A binder for ClpS, a bacterial Clp protease adaptor, faces a mixed chemical problem. The helical site presents aromatic and aliphatic side chains, which favor burial, beside acidic ones, which are costly to take out of water.

Target sequence: MSTREKTSEDLLVDEKLVSQKEIVLYNDDVNTFDHVIETLIYACEHTPEQAEQCSLIVHYNGKCTVKTGPYNDLKPRCTMLLDAGLNAEII

Starting 68-residue minibinder: SVLELIQQAPAIGNDPEAAERLVERVVGEMKDPEFVEGMIRLLARGSRSNPKAIARLRERIEEIKAAQ

This is the structural model for those sequences.
């Protein structure tokens, strides 16, 4: 029998983690490697190391989650990515 | 895959021989020297040197240029 021993405190923590949104950056053939890196640093507050890793992942995997968090935090960051000419969305 | 190398880069400095083996396995898929240089920088930022892996990636850059 499935039990309800997960308390409302546990469920709230789990729901908060599950309900967090993600910005996904997609590969494109237009923007240079350096432009993507620079944009990630200021829009997502990446360290240079994070931005370089994400940019490589985008290139070789086609996409990369570049930031997670509540929608209100992600919306302005995603807008910065789009304004820079990158292909990004919140999911 | 090259993705595996990218994702393991922070930890792979603890095992330089593993870094070299992984690079050897995937380097042929890397056809764009700009991104090979990015991989070199990523590996060089680790807490430990990856001299053989980096040397192979530099060789790859020269292979790509020679094919152009």
């Amino acid at each position: 029998m499935s039990t309800r021993e997960k308390t409302s405190e546990d469920l709230l923590v789990d729901e908060k983690l599950v309900s967090q949104k993600e910005i996904v950056l997609y590969n494109d053939d237009v923007n240079t490697f350096d432009h993507v890196i620079e944009t990630l640093i200021y829009a997502c507050e990446h360290t240079p190391e994070q931005a370089e890793q994400c940019s490589l992942i985008v290139h070789y995997n086609g996409k990369c989650t570049v930031k997670t968090g509540p929608y209100n935090d992600l919306k302005p960051r995603c807008t910065m990515l789009l304004d820079a000419g990158l292909n990004a969305e919140i999911i | 895959s090259v993705l595996e190398l990218i994702q393991q880069a922070p930890a792979i400095g603890n095992d330089p021989e593993a870094a070299e083996r992984l690079v050897e396995r995937v380097v042929g898929e890397m056809k764009d020297p700009e991104f090979v240089e990015g991989m070199i920088r990523l590996l060089a930022r680790g807490s430990r040197s990856n001299p053989k892996a980096i040397a192979r990636l530099r060789e790859r850059i020269e292979e790509i240029k020679a094919a152009q």

Structures and outcomes here are computed, with each verdict coming from a model's assessment of the interface rather than from an experiment. Substitutions always refer to the binder.

## Variant 1: positions 35 and 38

In binder helix 3, Phe35 lies against target Phe33, Leu56, His59 and Tyr60, while Gly38 grazes the surface. Is p.Phe35Leu with p.Gly38Ala a good or bad idea?

Prediction: Neither, really. Modelled binding holds steady, and the start remains the running best. Leucine keeps the same partners and alanine meets target Phe33 and Leu56, but a hydrogen bond and salt bridge disappear elsewhere.

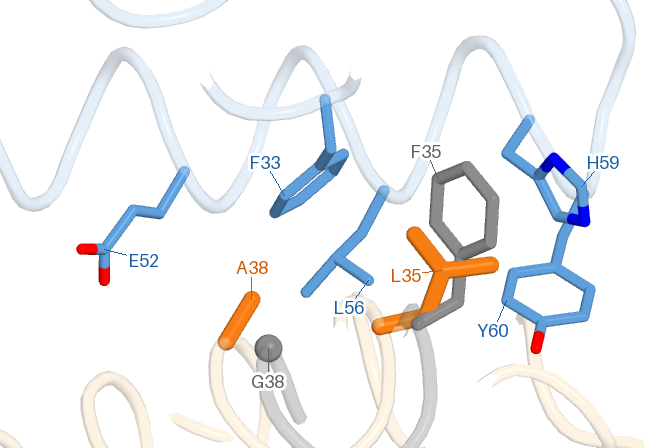
p.Phe35Leu and p.Gly38Ala (old gray, new orange) beside target Phe33, Leu56 and Tyr60 (blue). Throughout, dashed lines are the polar contacts of just the one model drawn; the text goes by what most predictions agree on, which may be fewer bonds.

## Variant 2: positions 34, 35 and 41

Flanking binder Phe35, Glu34 hydrogen-bonds to target Phe33's backbone and Arg41 pairs with target Glu52. What is the effect of p.Glu34Val, p.Phe35Gln and p.Arg41Val?

Prediction: Negative for computed binding. No reliable pose emerges, and the lost ring and polar contacts are all suspects.

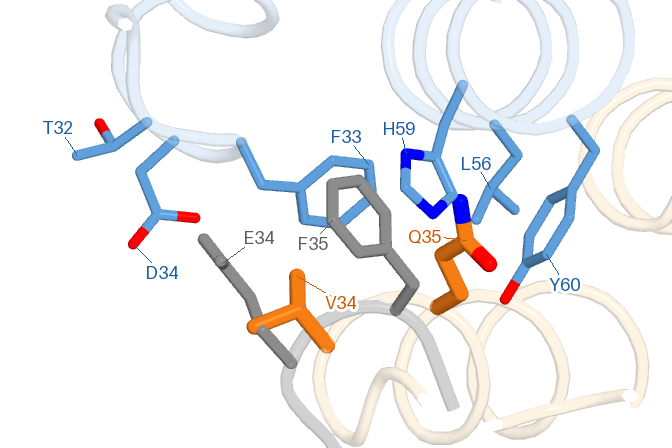
p.Phe35Gln and p.Glu34Val overlaid on the earlier pose, near target Phe33 and His59.

## Variant 3: positions 19, 38 and 40

Binder Gly38 skims target Phe33, Glu52 and Leu56; binder Ala19 and Ile40 make no lasting contact. What do p.Ala19Ile, p.Gly38Ile and p.Ile40Val do?

Prediction: They tighten the modelled interaction, and all are carried forward. Ile38 nestles among target Phe33, Ile37, Glu52 and Leu56, plausibly filling a largely hydrophobic gap, though the other substitutions may contribute.

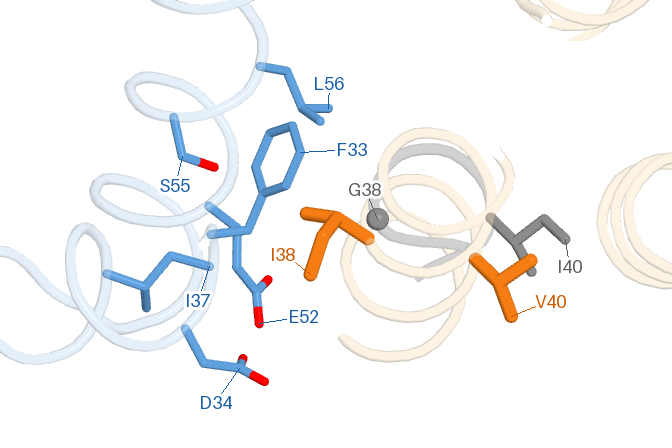
p.Gly38Ile and p.Ile40Val, with target Phe33, Ile37, Glu52 and Leu56.

## Variant 4: position 38

Binder Ile38 now spans target Phe33, Ile37, Glu52 and Leu56. Would p.Ile38Ala outcompete the running best?

Prediction: No, it is expected to lose badly. The model cannot place it confidently, suggesting that a methyl group is too small for this gap.

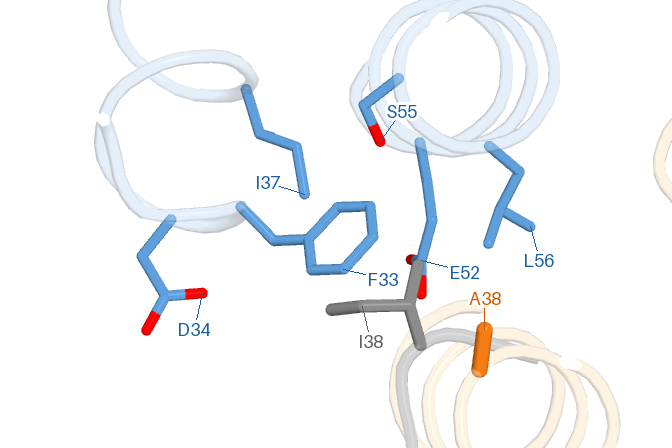
p.Ile38Ala beside target Phe33, Ile37 and Leu56.

## Variant 5: positions 32, 35 and 38

Binder loop residue Asp32 brushes target Phe33 and His59, while binder Phe35 and Ile38 cover target Phe33 and Leu56. Do p.Asp32Ser, p.Phe35Val and p.Ile38Lys reduce affinity?

Prediction: Yes, predicted affinity falls sharply, with no dependable pose. Burying lysine's charge and removing the ring could both be costly.

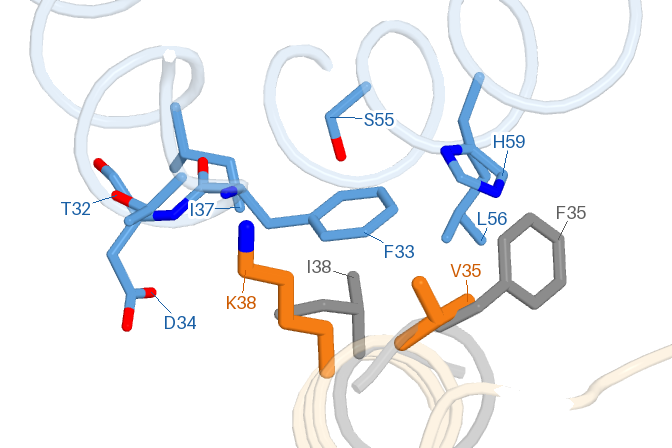
p.Ile38Lys and p.Phe35Val overlaid on the earlier pose, near target Phe33 and Leu56.

## Variant 6: position 45

Further along binder helix 3, Arg45 rests on target Pro48 and Glu49 and forms a salt bridge with Glu52. Does p.Arg45Val bind better or worse?

Prediction: Much worse in the model, which finds no convincing arrangement. Valine probably lacks both the reach and the charge for this acidic patch.

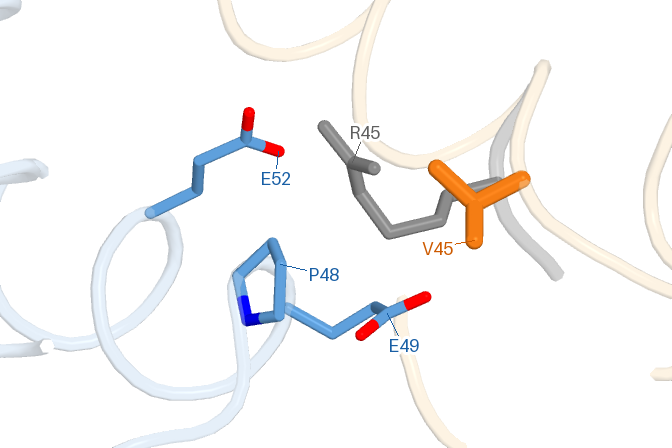
p.Arg45Val beside target Pro48, Glu49 and Glu52.

## Variant 7: positions 34, 35 and 42

Binder Glu34 and Phe35 share target Phe33, and binder Leu42 lies against target Glu49 and Gln53. Are p.Glu34Asp, p.Phe35Tyr and p.Leu42Glu a good idea?

Prediction: A bad idea; computed binding plunges and the pose is uncertain. Glu42 may be repelled by the target's glutamates, although its effect is not isolated.

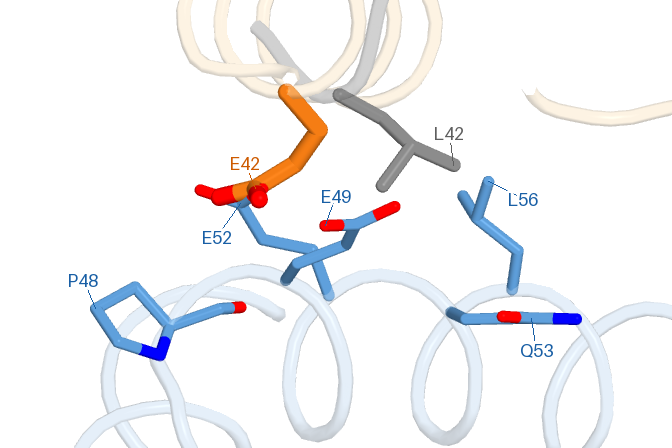
p.Leu42Glu overlaid on the earlier pose, near target Glu49, Glu52 and Gln53.

## Variant 8: position 45

Binder Arg45 offers target Glu52 a positive partner. What is the effect of p.Arg45Tyr?

Prediction: Negative. Expected binding drops, and placement is unreliable. Tyrosine costs less than valine did, perhaps because bulk preserves some packing without replacing the charge.

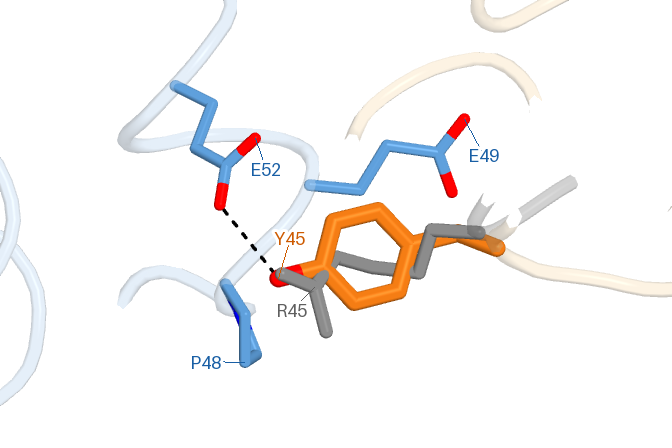
p.Arg45Tyr beside target Pro48, Glu49 and Glu52.

## Variant 9: position 39

Met39, in binder helix 3, touches target Leu56. What does p.Met39Leu do to the interaction?

Prediction: It tightens the computed interaction and joins the running best. Leu39 keeps that partner, and binder Leu42 gains contact with target Glu52. Being less flexible than methionine, leucine may be cheaper to hold in place.

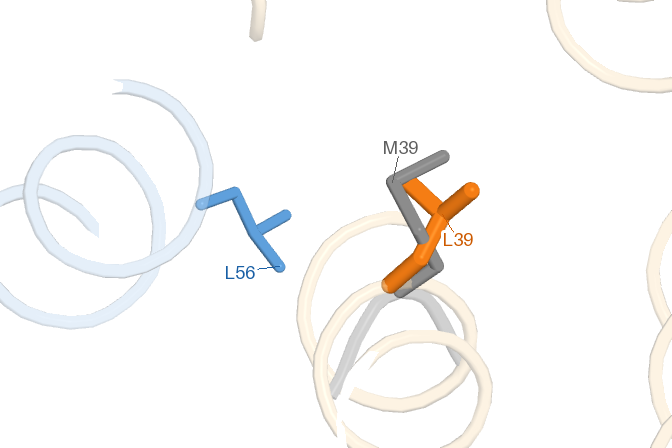
p.Met39Leu beside target Leu56.

## Variant 10: positions 7 and 35

Gln7, in binder helix 1, makes a backbone hydrogen bond with target Gln53 and touches Ile57. Binder Phe35 sits among the target's rings. Would p.Gln7Ala with p.Phe35Ile outcompete the running best?

Prediction: No, it would plausibly lose by a wide margin. The complex is unresolved. Leucine was tolerated at 35 in variant 1, so isoleucine's branching near the backbone, or losing Gln7, may matter more than losing aromaticity.

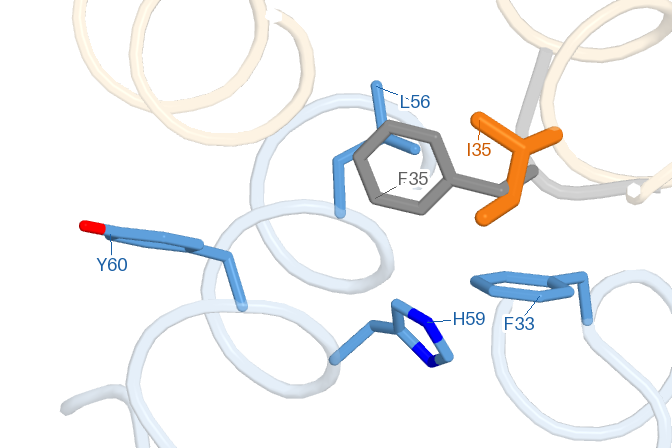
p.Phe35Ile beside target Phe33, Leu56, His59 and Tyr60.

## Variant 11: position 46

Gly46, in binder helix 3, has no persistent target partner. Does p.Gly46Ile reduce affinity?

Prediction: No, it raises predicted affinity and is kept. Ile46 only brushes target Glu49, which hardly explains the gain. Replacing flexible glycine may steady the helix.

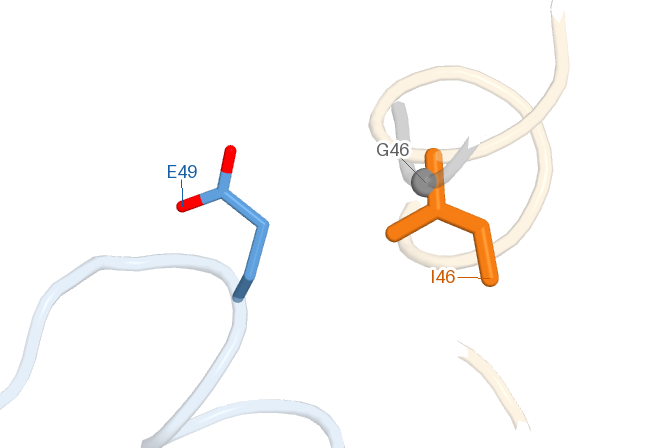
p.Gly46Ile beside target Glu49.

## Variant 12: positions 9 and 42

Binder Ala9 lacks a stable contact, whereas Leu42 meets target Glu49, Glu52 and Gln53. Does p.Ala9Thr with p.Leu42Ala bind better or worse?

Prediction: Far worse; modelled binding drops and no trustworthy pose remains. Alanine probably cannot cover the carbon stems of those polar side chains, though Thr9 may also interfere.

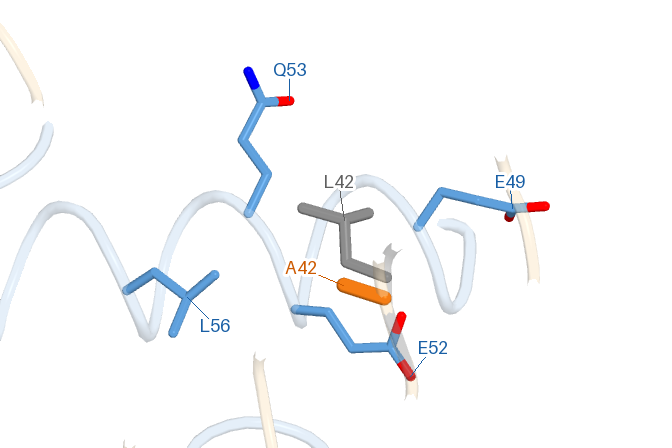
p.Leu42Ala overlaid on the earlier pose, near target Glu49, Glu52 and Gln53.

## Variant 13: positions 35, 39 and 42

Binder Phe35 and Leu39 share target Leu56, while binder Leu42 lies across the acidic patch. Are p.Phe35Ala, p.Leu39Ile and p.Leu42Arg a good or bad idea?

Prediction: Bad; expected binding drops. Arg42 gains a salt bridge to target Glu52 and hydrogen bonds to Gln53 and the Glu49 backbone. However, Ala35 touches only target Tyr60, Ile39 scarcely reaches target Leu56, and binder helix 1 loses contacts. The new polar bonds apparently cannot repay the lost packing.

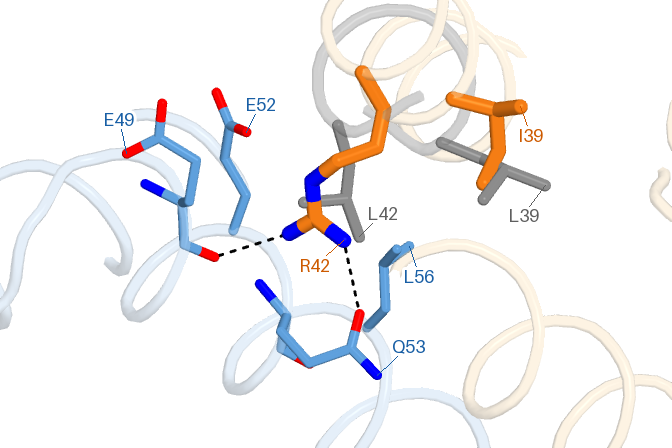
p.Leu42Arg and p.Leu39Ile beside target Glu49, Glu52, Gln53 and Leu56.

## Variant 14: positions 38, 46 and 49

Binder Ile38 fills the gap by target Phe33 and Ile37, binder Ile46 grazes target Glu49, and binder loop residue Ser49 has no regular partner. What is the effect of p.Ile38Gly, p.Ile46Gly and p.Ser49Ala?

Prediction: Strongly negative for modelled binding. Gly38 loses target Phe33 and Ile37, while contacts at 46 and 49 are unchanged. Reopening the gap is a likely cause, consistent with variant 4.

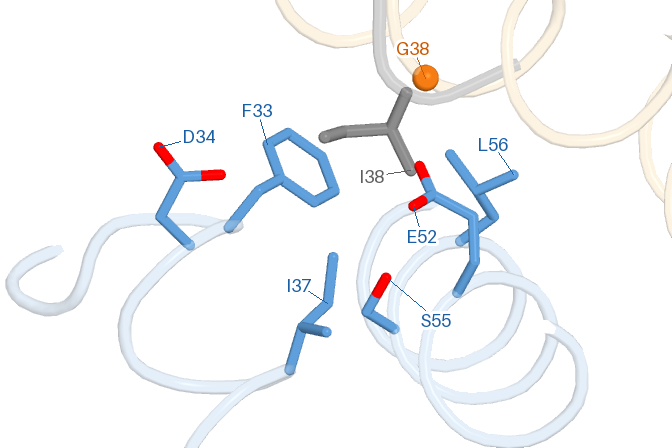
p.Ile38Gly beside target Phe33, Ile37 and Leu56.

## Variant 15: positions 34, 41 and 42

On the binder, Glu34 touches target Phe33, Arg41 bridges target Asp34 and Glu52, and Leu42 covers the acidic patch. What do p.Glu34Met, p.Arg41Trp and p.Leu42Ile do?

Prediction: They greatly loosen the computed interaction, leaving its geometry unclear. Lost salt bridges and altered side-chain shapes could each contribute.

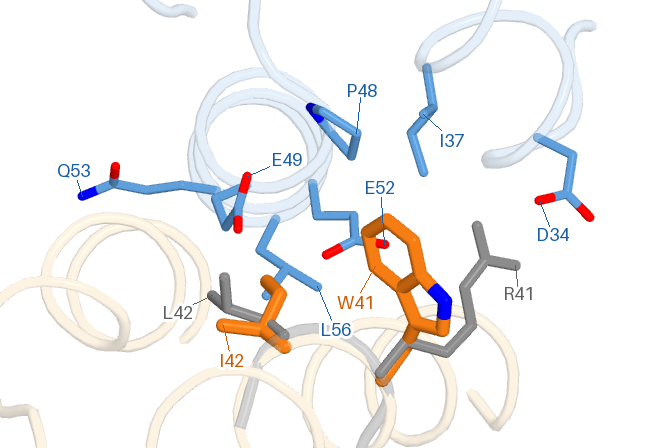
p.Arg41Trp and p.Leu42Ile overlaid on the earlier pose, near target Asp34 and Glu52.

## Variant 16: positions 12 and 37

Neither Ile12 in binder helix 1 nor Glu37 in helix 3 consistently touches the target. Would p.Ile12Leu with p.Glu37Arg outcompete the running best?

Prediction: Yes, plausibly it would, and both are carried forward. Arg37 forms a salt bridge with target Asp34, while Leu12 stays uninvolved. Charge reversal is the likelier explanation, though it is not tested alone.

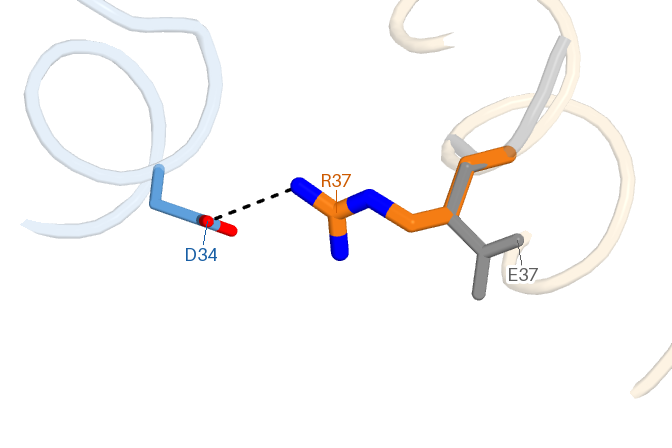
p.Glu37Arg beside target Asp34.

## Variant 17: positions 6 and 38

Ile6, in binder helix 1, leans on target Leu56 and Ile57, and binder Ile38 occupies the hydrophobic gap. Do p.Ile6Tyr and p.Ile38Val reduce affinity?

Prediction: Yes, predicted affinity falls steeply. Val38 retains isoleucine's partners, but Tyr6 keeps only a backbone hydrogen bond with target Gln53, and binder Glu29 and Met30 stop packing against target Tyr60. Tyrosine may fit poorly, although valine's smaller size could also matter.

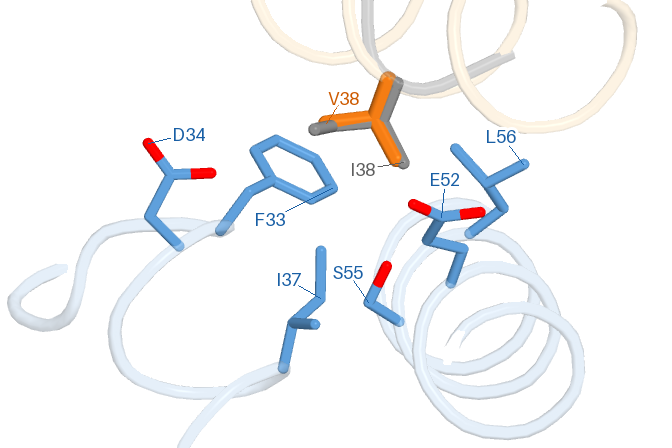
p.Ile38Val beside target Phe33, Ile37 and Leu56.

## Variant 18: positions 29 and 45

Glu29, in binder helix 2, hydrogen-bonds to target Tyr60, and binder Arg45 pairs with target Glu52. Does p.Glu29Ile with p.Arg45Ala bind better or worse?

Prediction: Much worse by computation, with no settled pose. Earlier Arg45 replacements also hurt, so its removal may suffice to explain this.

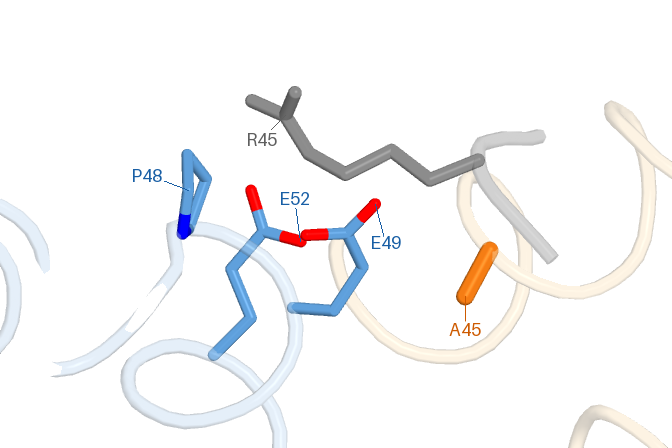
p.Arg45Ala overlaid on the earlier pose, near target Pro48, Glu49 and Glu52.

## What the predictions favor

The overall best is variant 16, predicted to bind far better than the start. It carries p.Ile12Leu, p.Ala19Ile, p.Glu37Arg, p.Gly38Ile, p.Met39Leu, p.Ile40Val and p.Gly46Ile.

Final sequence: SVLELIQQAPALGNDPEAIERLVERVVGEMKDPEFVRILVRLLARISRSNPKAIARLRERIEEIKAAQ

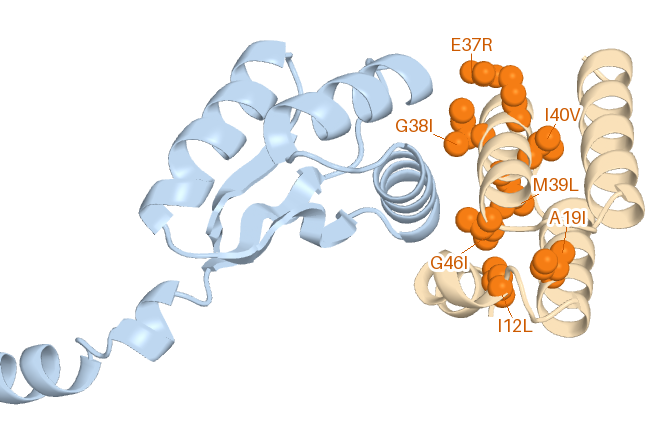
The final complex, with target pale blue, binder pale orange and substituted side chains as orange spheres.

The predictions favor a hydrophobic stripe along binder helix 3: phenylalanine (or possibly leucine) at 35, isoleucine at 38, and leucines at 39 and 42. It covers target Phe33, Ile37 and Leu56 and extends onto the acidic patch. Alongside it, binder arginines at 37, 41 and 45 complement target Asp34 and Glu52. Single substitutions give the clearest support for binder Ile38, Leu39, Arg45 and Ile46, the last perhaps acting through helix stability. Binder Leu3, Ile6 and Glu29 complete the interface around target Ile57 and Tyr60.

The predictions disfavor shrinking position 38 or removing the arginine at 45. Less directly, combined substitutions argue against small or polar residues at 35 and 42, lysine at 38 and tyrosine at 6. The favored binder keeps its nonpolar center well filled and places positive charge along the acidic edge.